User: One asparagine on a target helix is ringed by hydrogen bonds from a nanobody. The target is a DUF2795 domain-containing protein from Streptomycetaceae.

Target: MDSAVHALRGRGLNPTDLHIALAGITYPARPSELADYARQRNADEQLVALLAALPDMPIVGPNQVCMAVFGRHAQIQGNP

Starting nanobody: QVQLVESGGGLVQSGDSLRLSCTASGRTFSLLIMGWYRQAPGKRRELVADIDDDGVASYADSVKGRFTISRDNTKDTVYLQMNSLKPEDTAVYYCNAFDLETGDVYWGKGTQVTVSS

Predicted complex (target, then binder):
Amino acid sequence: MDSAVHALRGRGLNPTDLHIALAGITYPARPSELADYARQRNADEQLVALLAALPDMPIVGPNQVCMAVFGRHAQIQGNP
Amino acid sequence: QVQLVESGGGLVQSGDSLRLSCTASGRTFSLLIMGWYRQAPGKRRELVADIDDDGVASYADSVKGRFTISRDNTKDTVYLQMNSLKPEDTAVYYCNAFDLETGDVYWGKGTQVTVSS
């Protein structure tokens, strides 16, 4: 169980909130760019912090962002 | 519940093209953000191309200009058109679906693409 996913769900945040917060951003983007963009759109600070904490590598698109923030839990369940 | 089936892989020559397909069954396809990942021997699985629920595509720098991802929601299918293939594109290509409503993740079993020089 990913504790970051627990924290987001405890605040009522889901994958759609992340997707909406990043709508319109230009990919590829680095985690700091994702976090800054989300902050400027008044996203929940926990979500901003999780984006900023991602490994500092270019992120290609919204599938990858959602996978990085929420998908760790599902990956462990389906394909270790 | 979503099942993903890839097809279209094979052995080709450098400079050739291939088109991969991934057909989803089960949950409403339009709620899925789709991606193509690849894994070469000895390397980590990497995202190659990404397409959101509105059809907006994004690409890794290594394939930009050569690969095109697209989706056909009437056929529940996502495609990867791979042009100007290079030996470094050799990998198993995996279809991925992320469900925006549930957070569930689905993977296909993969299809081998081998590009000879």

What holds that asparagine?

Model: Numbering each chain sequentially, it is target Asn63, held by binder Ile33, Tyr37, Asp50 and Asn96. All structures and outcomes here are computed rather than measured, with each effect drawn from comparing predicted interfaces.

User: Is Asp50Asn+Leu100Val an improvement over the starting design?

Model: No, it's predicted to be a large step backward. Binder Asp50 in CDR2 originally hydrogen-bonds to the backbone of target Gly61, Asn63 and Gln64, while Leu100 in CDR3 rests against target Pro15 and His19. The variant has no reliable placement. Losing an acceptor oxygen or shortening the leucine could be responsible.

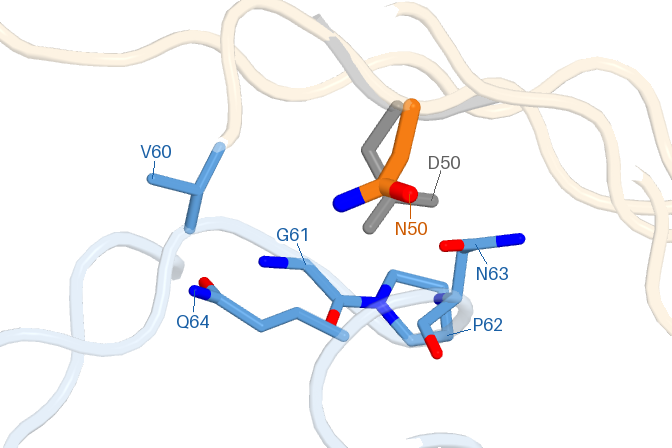
Asp50Asn is overlaid on the earlier pose by target Gly61, Asn63 and Gln64, with the old side chain gray, the new orange and target residues blue. Throughout, dashed lines are the polar contacts of just the one model drawn; some don't hold up in repeat predictions, and the text doesn't count them.

User: Say the binder takes Asp52Asn+Gly103Asp. Gain, loss, or no real change?

Model: No real change is predicted, so the starting design stays. Binder Asp103 gains a salt bridge to target Arg9, and residue 52 moves from target His19 and Pro62 to Asn63. But the pose shifts and binder Ile33 and Tyr37 lose their bonds to Asn63, perhaps cancelling the benefit.

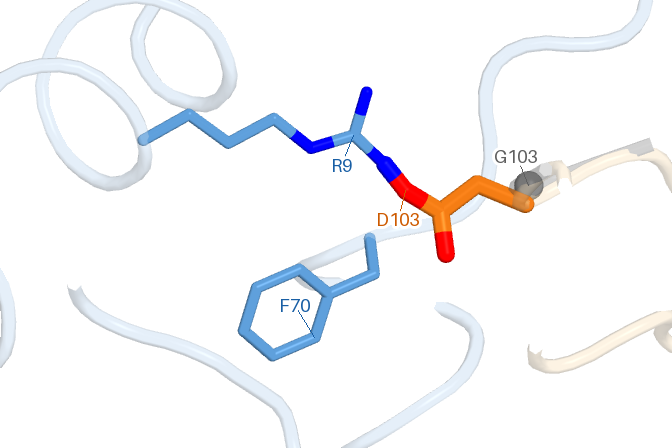
Gly103Asp appears in the new pose with target Arg9 and Phe70.

User: If the current lead acquires Asp52Thr+Asn96Thr, which direction does binding move?

Model: Downward, by prediction. Binder Asp52 lies against target His19 and Pro62, and binder Asn96 bonds to target Asn63. Branched threonines may not reach those partners, though the variant's pose is too uncertain to tell.

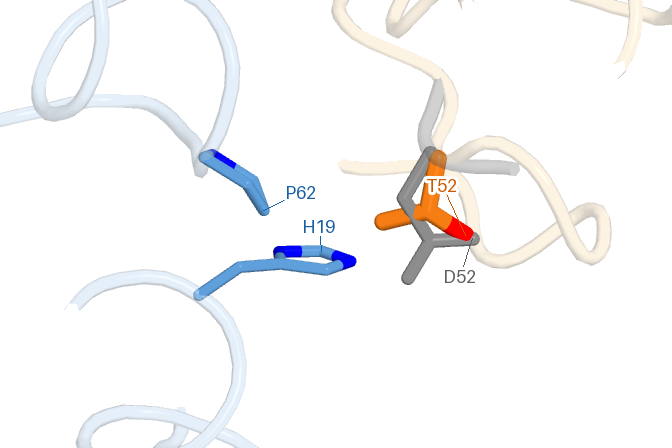
Asp52Thr is shown with target His19 and Pro62.

User: Where does Ser58Ile+Phe98Met land relative to the current lead?

Model: Far below it in the predictions, with no dependable pose. In the lead, binder Ser58 touches target Val60, and Phe98 in CDR3 nestles among target Pro15, Cys66, Met67 and Phe70. Flexible methionine may fill that nonpolar patch less well than a flat ring.

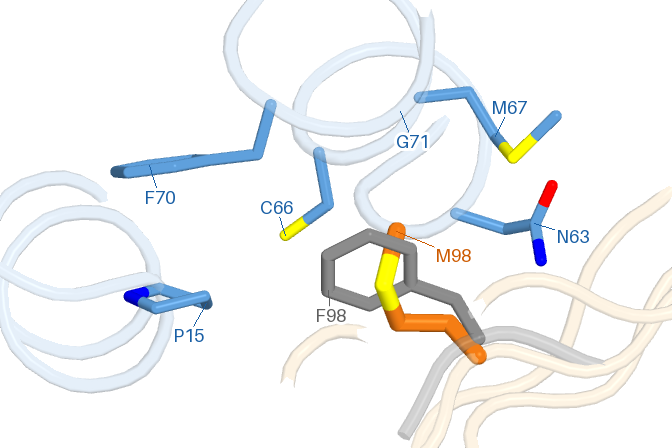
Phe98Met is overlaid on the earlier pose among target Pro15, Cys66, Met67 and Phe70.

User: Is Leu31Thr+Phe98Trp an improvement?

Model: No, a large setback is predicted, and the docking becomes uncertain. Binder Leu31 in CDR1 has no stable target contact to lose, so suspicion falls on tryptophan being too bulky for Phe98's patch, although this trial cannot separate them.

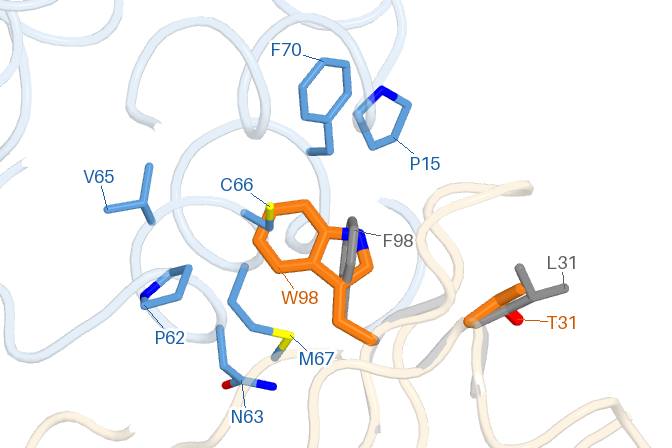
Leu31Thr+Phe98Trp is overlaid on the earlier pose with target Pro15, Cys66, Met67 and Phe70.

User: Say we introduce Tyr59Phe+Phe98Tyr. Gain, loss, or neither?

Model: A large predicted loss, without a trustworthy pose. Binder Tyr59 only grazes target Pro28 and Val60, while Phe98Tyr adds a hydroxyl that may be costly to bury. All three Phe98 replacements fare badly, suggesting a close fit, though each has a companion mutation.

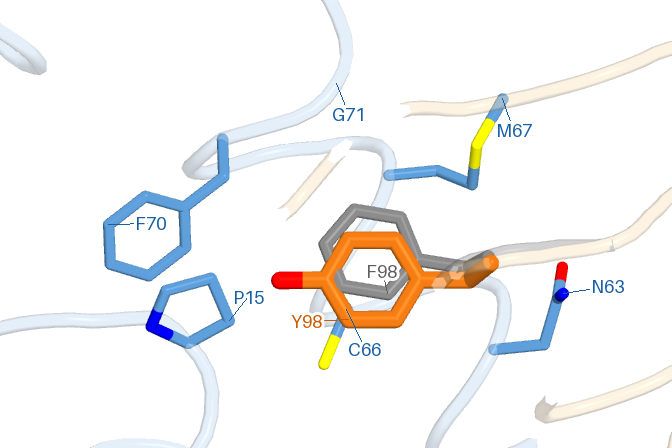
Phe98Tyr is overlaid on the earlier pose by target Pro15, Cys66, Met67 and Phe70.

User: With Leu32Phe+Tyr106Phe, which way does binding move?

Model: Sharply upward, by prediction, making this the current lead. Binder Tyr106 in CDR3 has no steady partner, but Phe106 meets target Ala74, whose methyl plausibly suits a ring without a hydroxyl. Position 32 has no lasting contact either way.

Binder framework residues Tyr37, Arg45 and Ala60 gain contacts with target Met67, Pro80 and Val60 respectively, while binder Ser58 leaves Val60 and Asp50 loses its bond to target Gln64. Neither mutation can take sole credit.

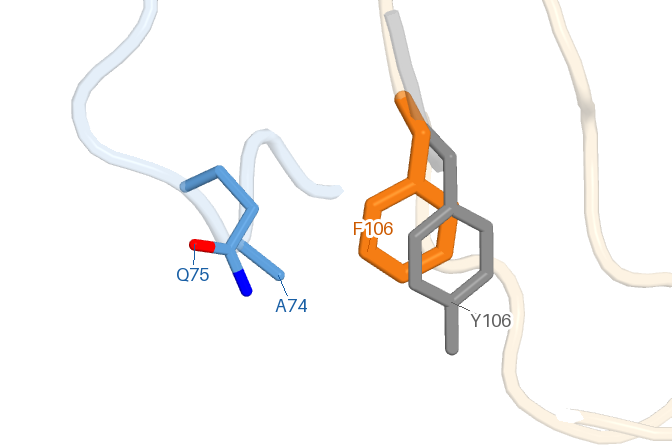
Tyr106Phe is shown with target Ala74 and Gln75.

User: Where does Gly35Ser+Asp52Thr land against this new lead?

Model: Below it, as modelled, in a different pose. Binder residue 52 trades its hydrogen bond to target His19 for contact with Asn63 and Met67, and residue 35 brushes target Val60 instead of Asn63. Both trials containing Asp52Thr lose ground, hinting that aspartate suits the histidine better.

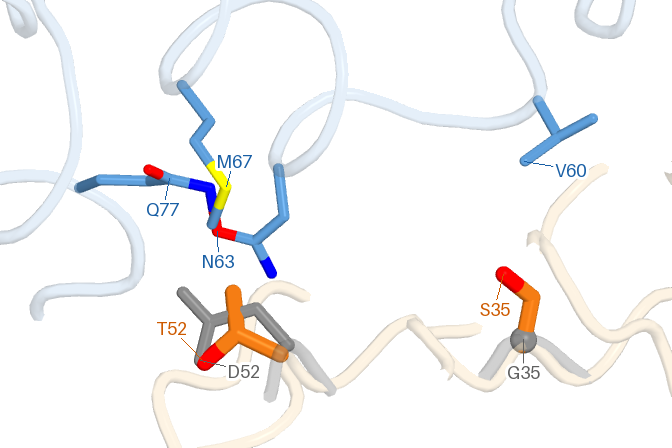
Gly35Ser+Asp52Thr appears in the new pose with target Val60, Asn63 and Met67.

User: Is Asp53Ser+Tyr59Leu an improvement?

Model: No, it's a predicted step backward. Binder Ser53 lacks aspartate's hydrogen bond to target His19, Leu59 skims target Val60 but no longer Pro28, and binder Trp107 leaves target Pro80. These small changes don't single out a cause.

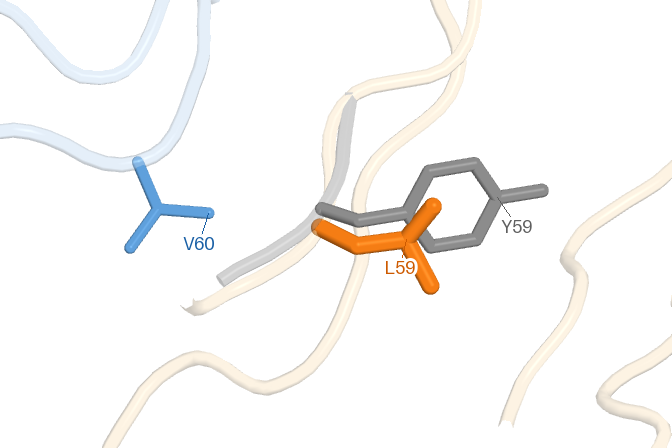
Tyr59Leu is shown with target Val60.

User: Say the lead takes Asp104Asn+Phe106Trp. Gain, loss, or no real change?

Model: A heavy predicted loss, with no credible placement. In the lead, binder Asp104 forms a salt bridge with target Arg72, and both mutated positions touch target Ala74. Asparagine removes the charge, and tryptophan may be oversized.

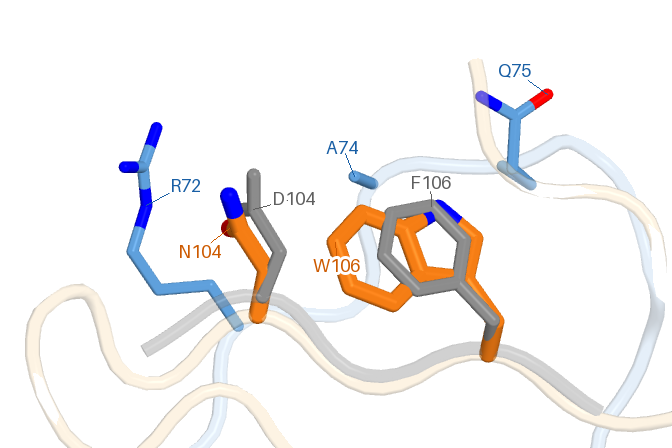
Asp104Asn+Phe106Trp is overlaid on the earlier pose by target Arg72, Ala74 and Gln75.

User: If the lead acquires Tyr59Gly+Asn96Thr, where does binding go?

Model: Downward, the predictions say. Binder Thr96 loses asparagine's bond to target Asn63, while position 59 remains marginal. The pose shifts, and binder Ile33 loses its hold on target His19, Pro62 and Asn63. Threonine may be too short, though glycine could also loosen CDR2.

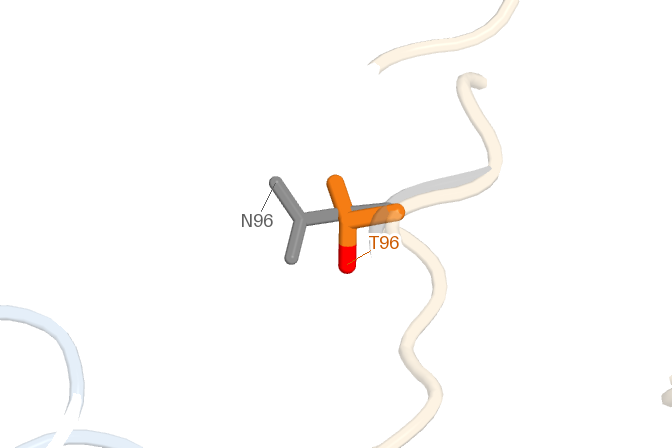
Asn96Thr appears in the new pose, with no target residue near enough to draw.

User: Where does Gly35Tyr+Asp53Glu land?

Model: Far below the lead, as computed, with its pose unresolved. Binder Gly35 sits just within reach of target Asn63, where a tyrosine may not fit. Glutamate also lengthens the side chain that bonds to target His19.

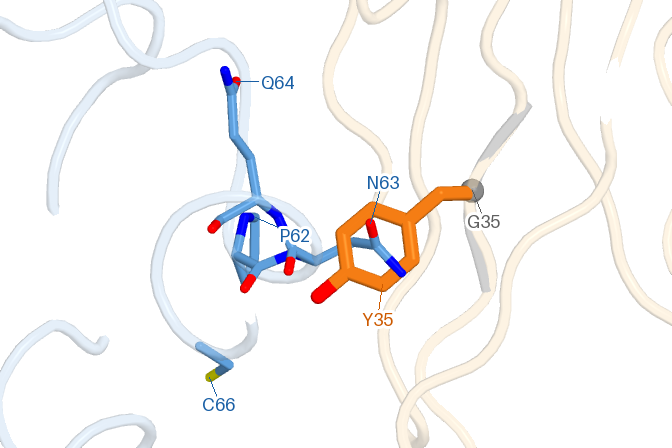
Gly35Tyr is overlaid on the earlier pose by target Pro62, Asn63, Gln64 and Cys66.

User: Is Asp53Pro+Asp54Gly an improvement?

Model: Yes, a predicted improvement, and it becomes the current lead. Binder residue 53 gives up its bond to target His19, and neither new residue keeps steady target contact, so the contacts don't explain the gain. Proline and glycine may favor a useful CDR2 turn. The His19 bond from this position appears dispensable.

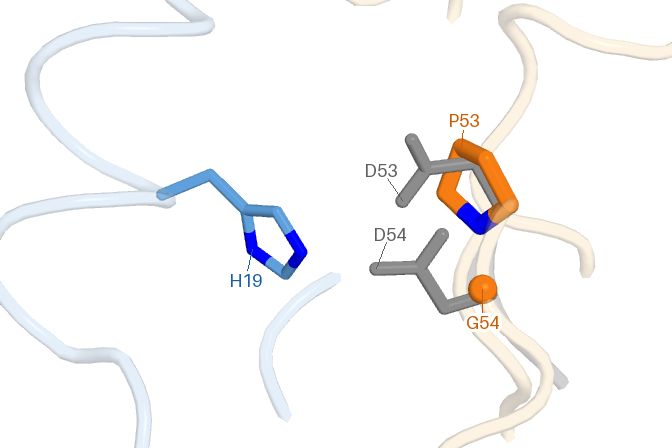
Asp53Pro+Asp54Gly is shown with target His19.

User: Say we add Thr102Gly+Phe106Asn. Gain, loss, or neither?

Model: A large predicted loss. Binder Thr102's backbone bonds to target Arg9 and Arg72 fade to glancing contact, and polar Asn106 loses the ring's contact with target Ala74. A floppier CDR3 and less nonpolar surface could both contribute.

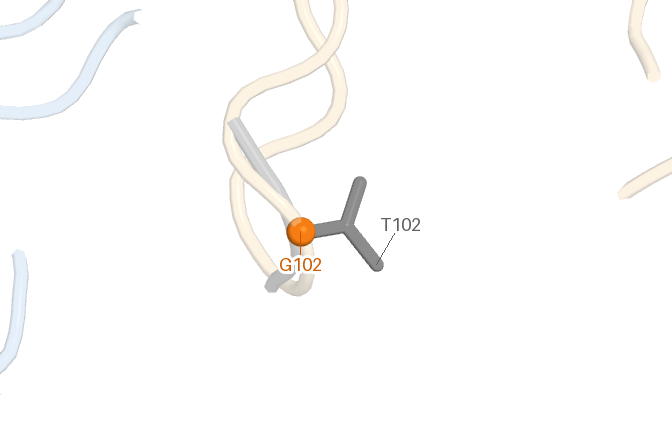
Thr102Gly appears in the new pose, with no target residue close enough to show.

User: With Asn96Tyr+Leu100Ile, which direction does binding move?

Model: Steeply downward, by prediction. Binder Tyr96 touches target Met67 instead of bonding to Asn63. Binder Ile100 keeps target Pro15 but loses His19 and the backbone bond to Thr16. The pose shifts and binder Ile33 loses contacts, suggesting that added bulk or altered branching unseats the core.

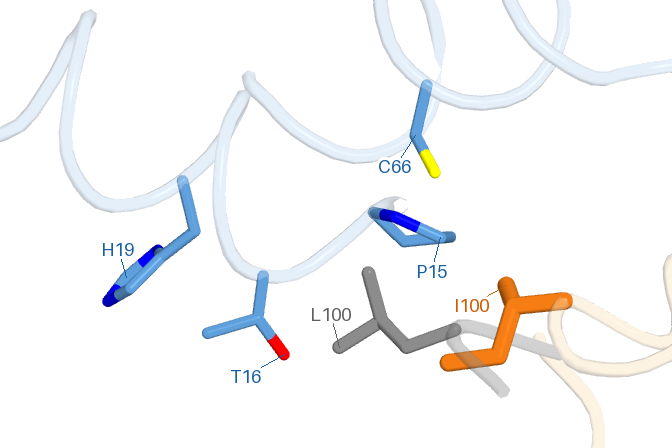
Leu100Ile is shown with target Pro15, Thr16, His19 and Cys66.

User: Where does Ser58Phe+Asp104Gly land?

Model: Far below the current lead in the predictions. Binder Phe58 keeps serine's contact with target Tyr27 and adds Val60. However, Gly104 forfeits the salt bridge to target Arg72, and neighboring Gly103 loses its backbone bond there. Both trials removing this charge fare badly, suggesting it matters.

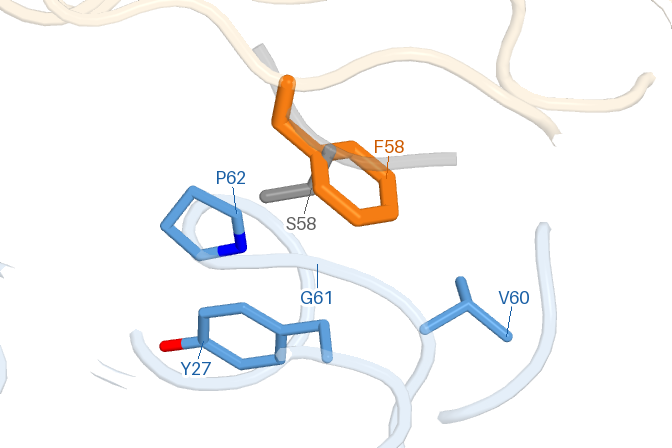
Ser58Phe is shown with target Tyr27, Val60, Gly61 and Pro62.

User: Which design is best overall?

Model: The one carrying Leu32Phe+Asp53Pro+Asp54Gly+Tyr106Phe, which has a confidently modelled interface and is predicted to bind far better than the start.

Its sequence: QVQLVESGGGLVQSGDSLRLSCTASGRTFSLFIMGWYRQAPGKRRELVADIDPGGVASYADSVKGRFTISRDNTKDTVYLQMNSLKPEDTAVYYCNAFDLETGDVFWGKGTQVTVSS

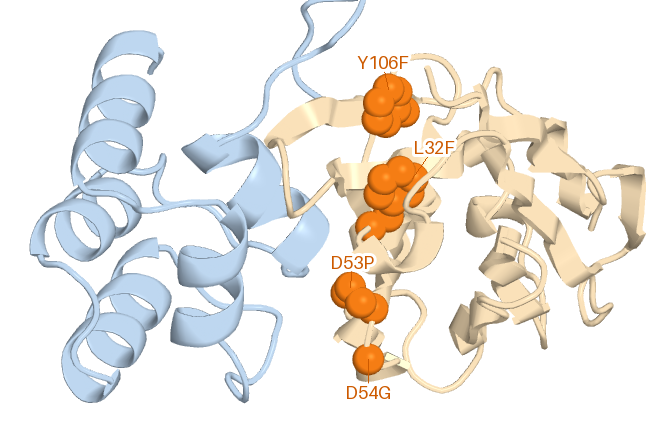
The whole complex shows the target pale blue, the binder pale orange and the changed side chains as orange spheres.

User: What does this target want from a binder?

Model: The predictions favor a snug hydrogen-bonding ring around target Asn63, built from binder Tyr37, Asp50, Asn96 and the Ile33 backbone, with Gly35 leaving room. Beside it, they favor binder Phe98 on the nonpolar patch around target Met67, Leu100 against target Pro15 and His19, and Asp52 bonding to that histidine.

Along CDR3, they favor backbone bonds and an acidic residue 104 facing target Arg72, plus phenylalanine at 106 by target Ala74. In CDR2, they favor the Pro53 and Gly54 pair.

They disfavor replacing binder Phe98, resizing Asn96, enlarging Gly35, putting beta-branched residues at 52 or 100, and neutralizing Asp50 or Asp104. Because every trial pairs two mutations, each single-position preference remains an inference.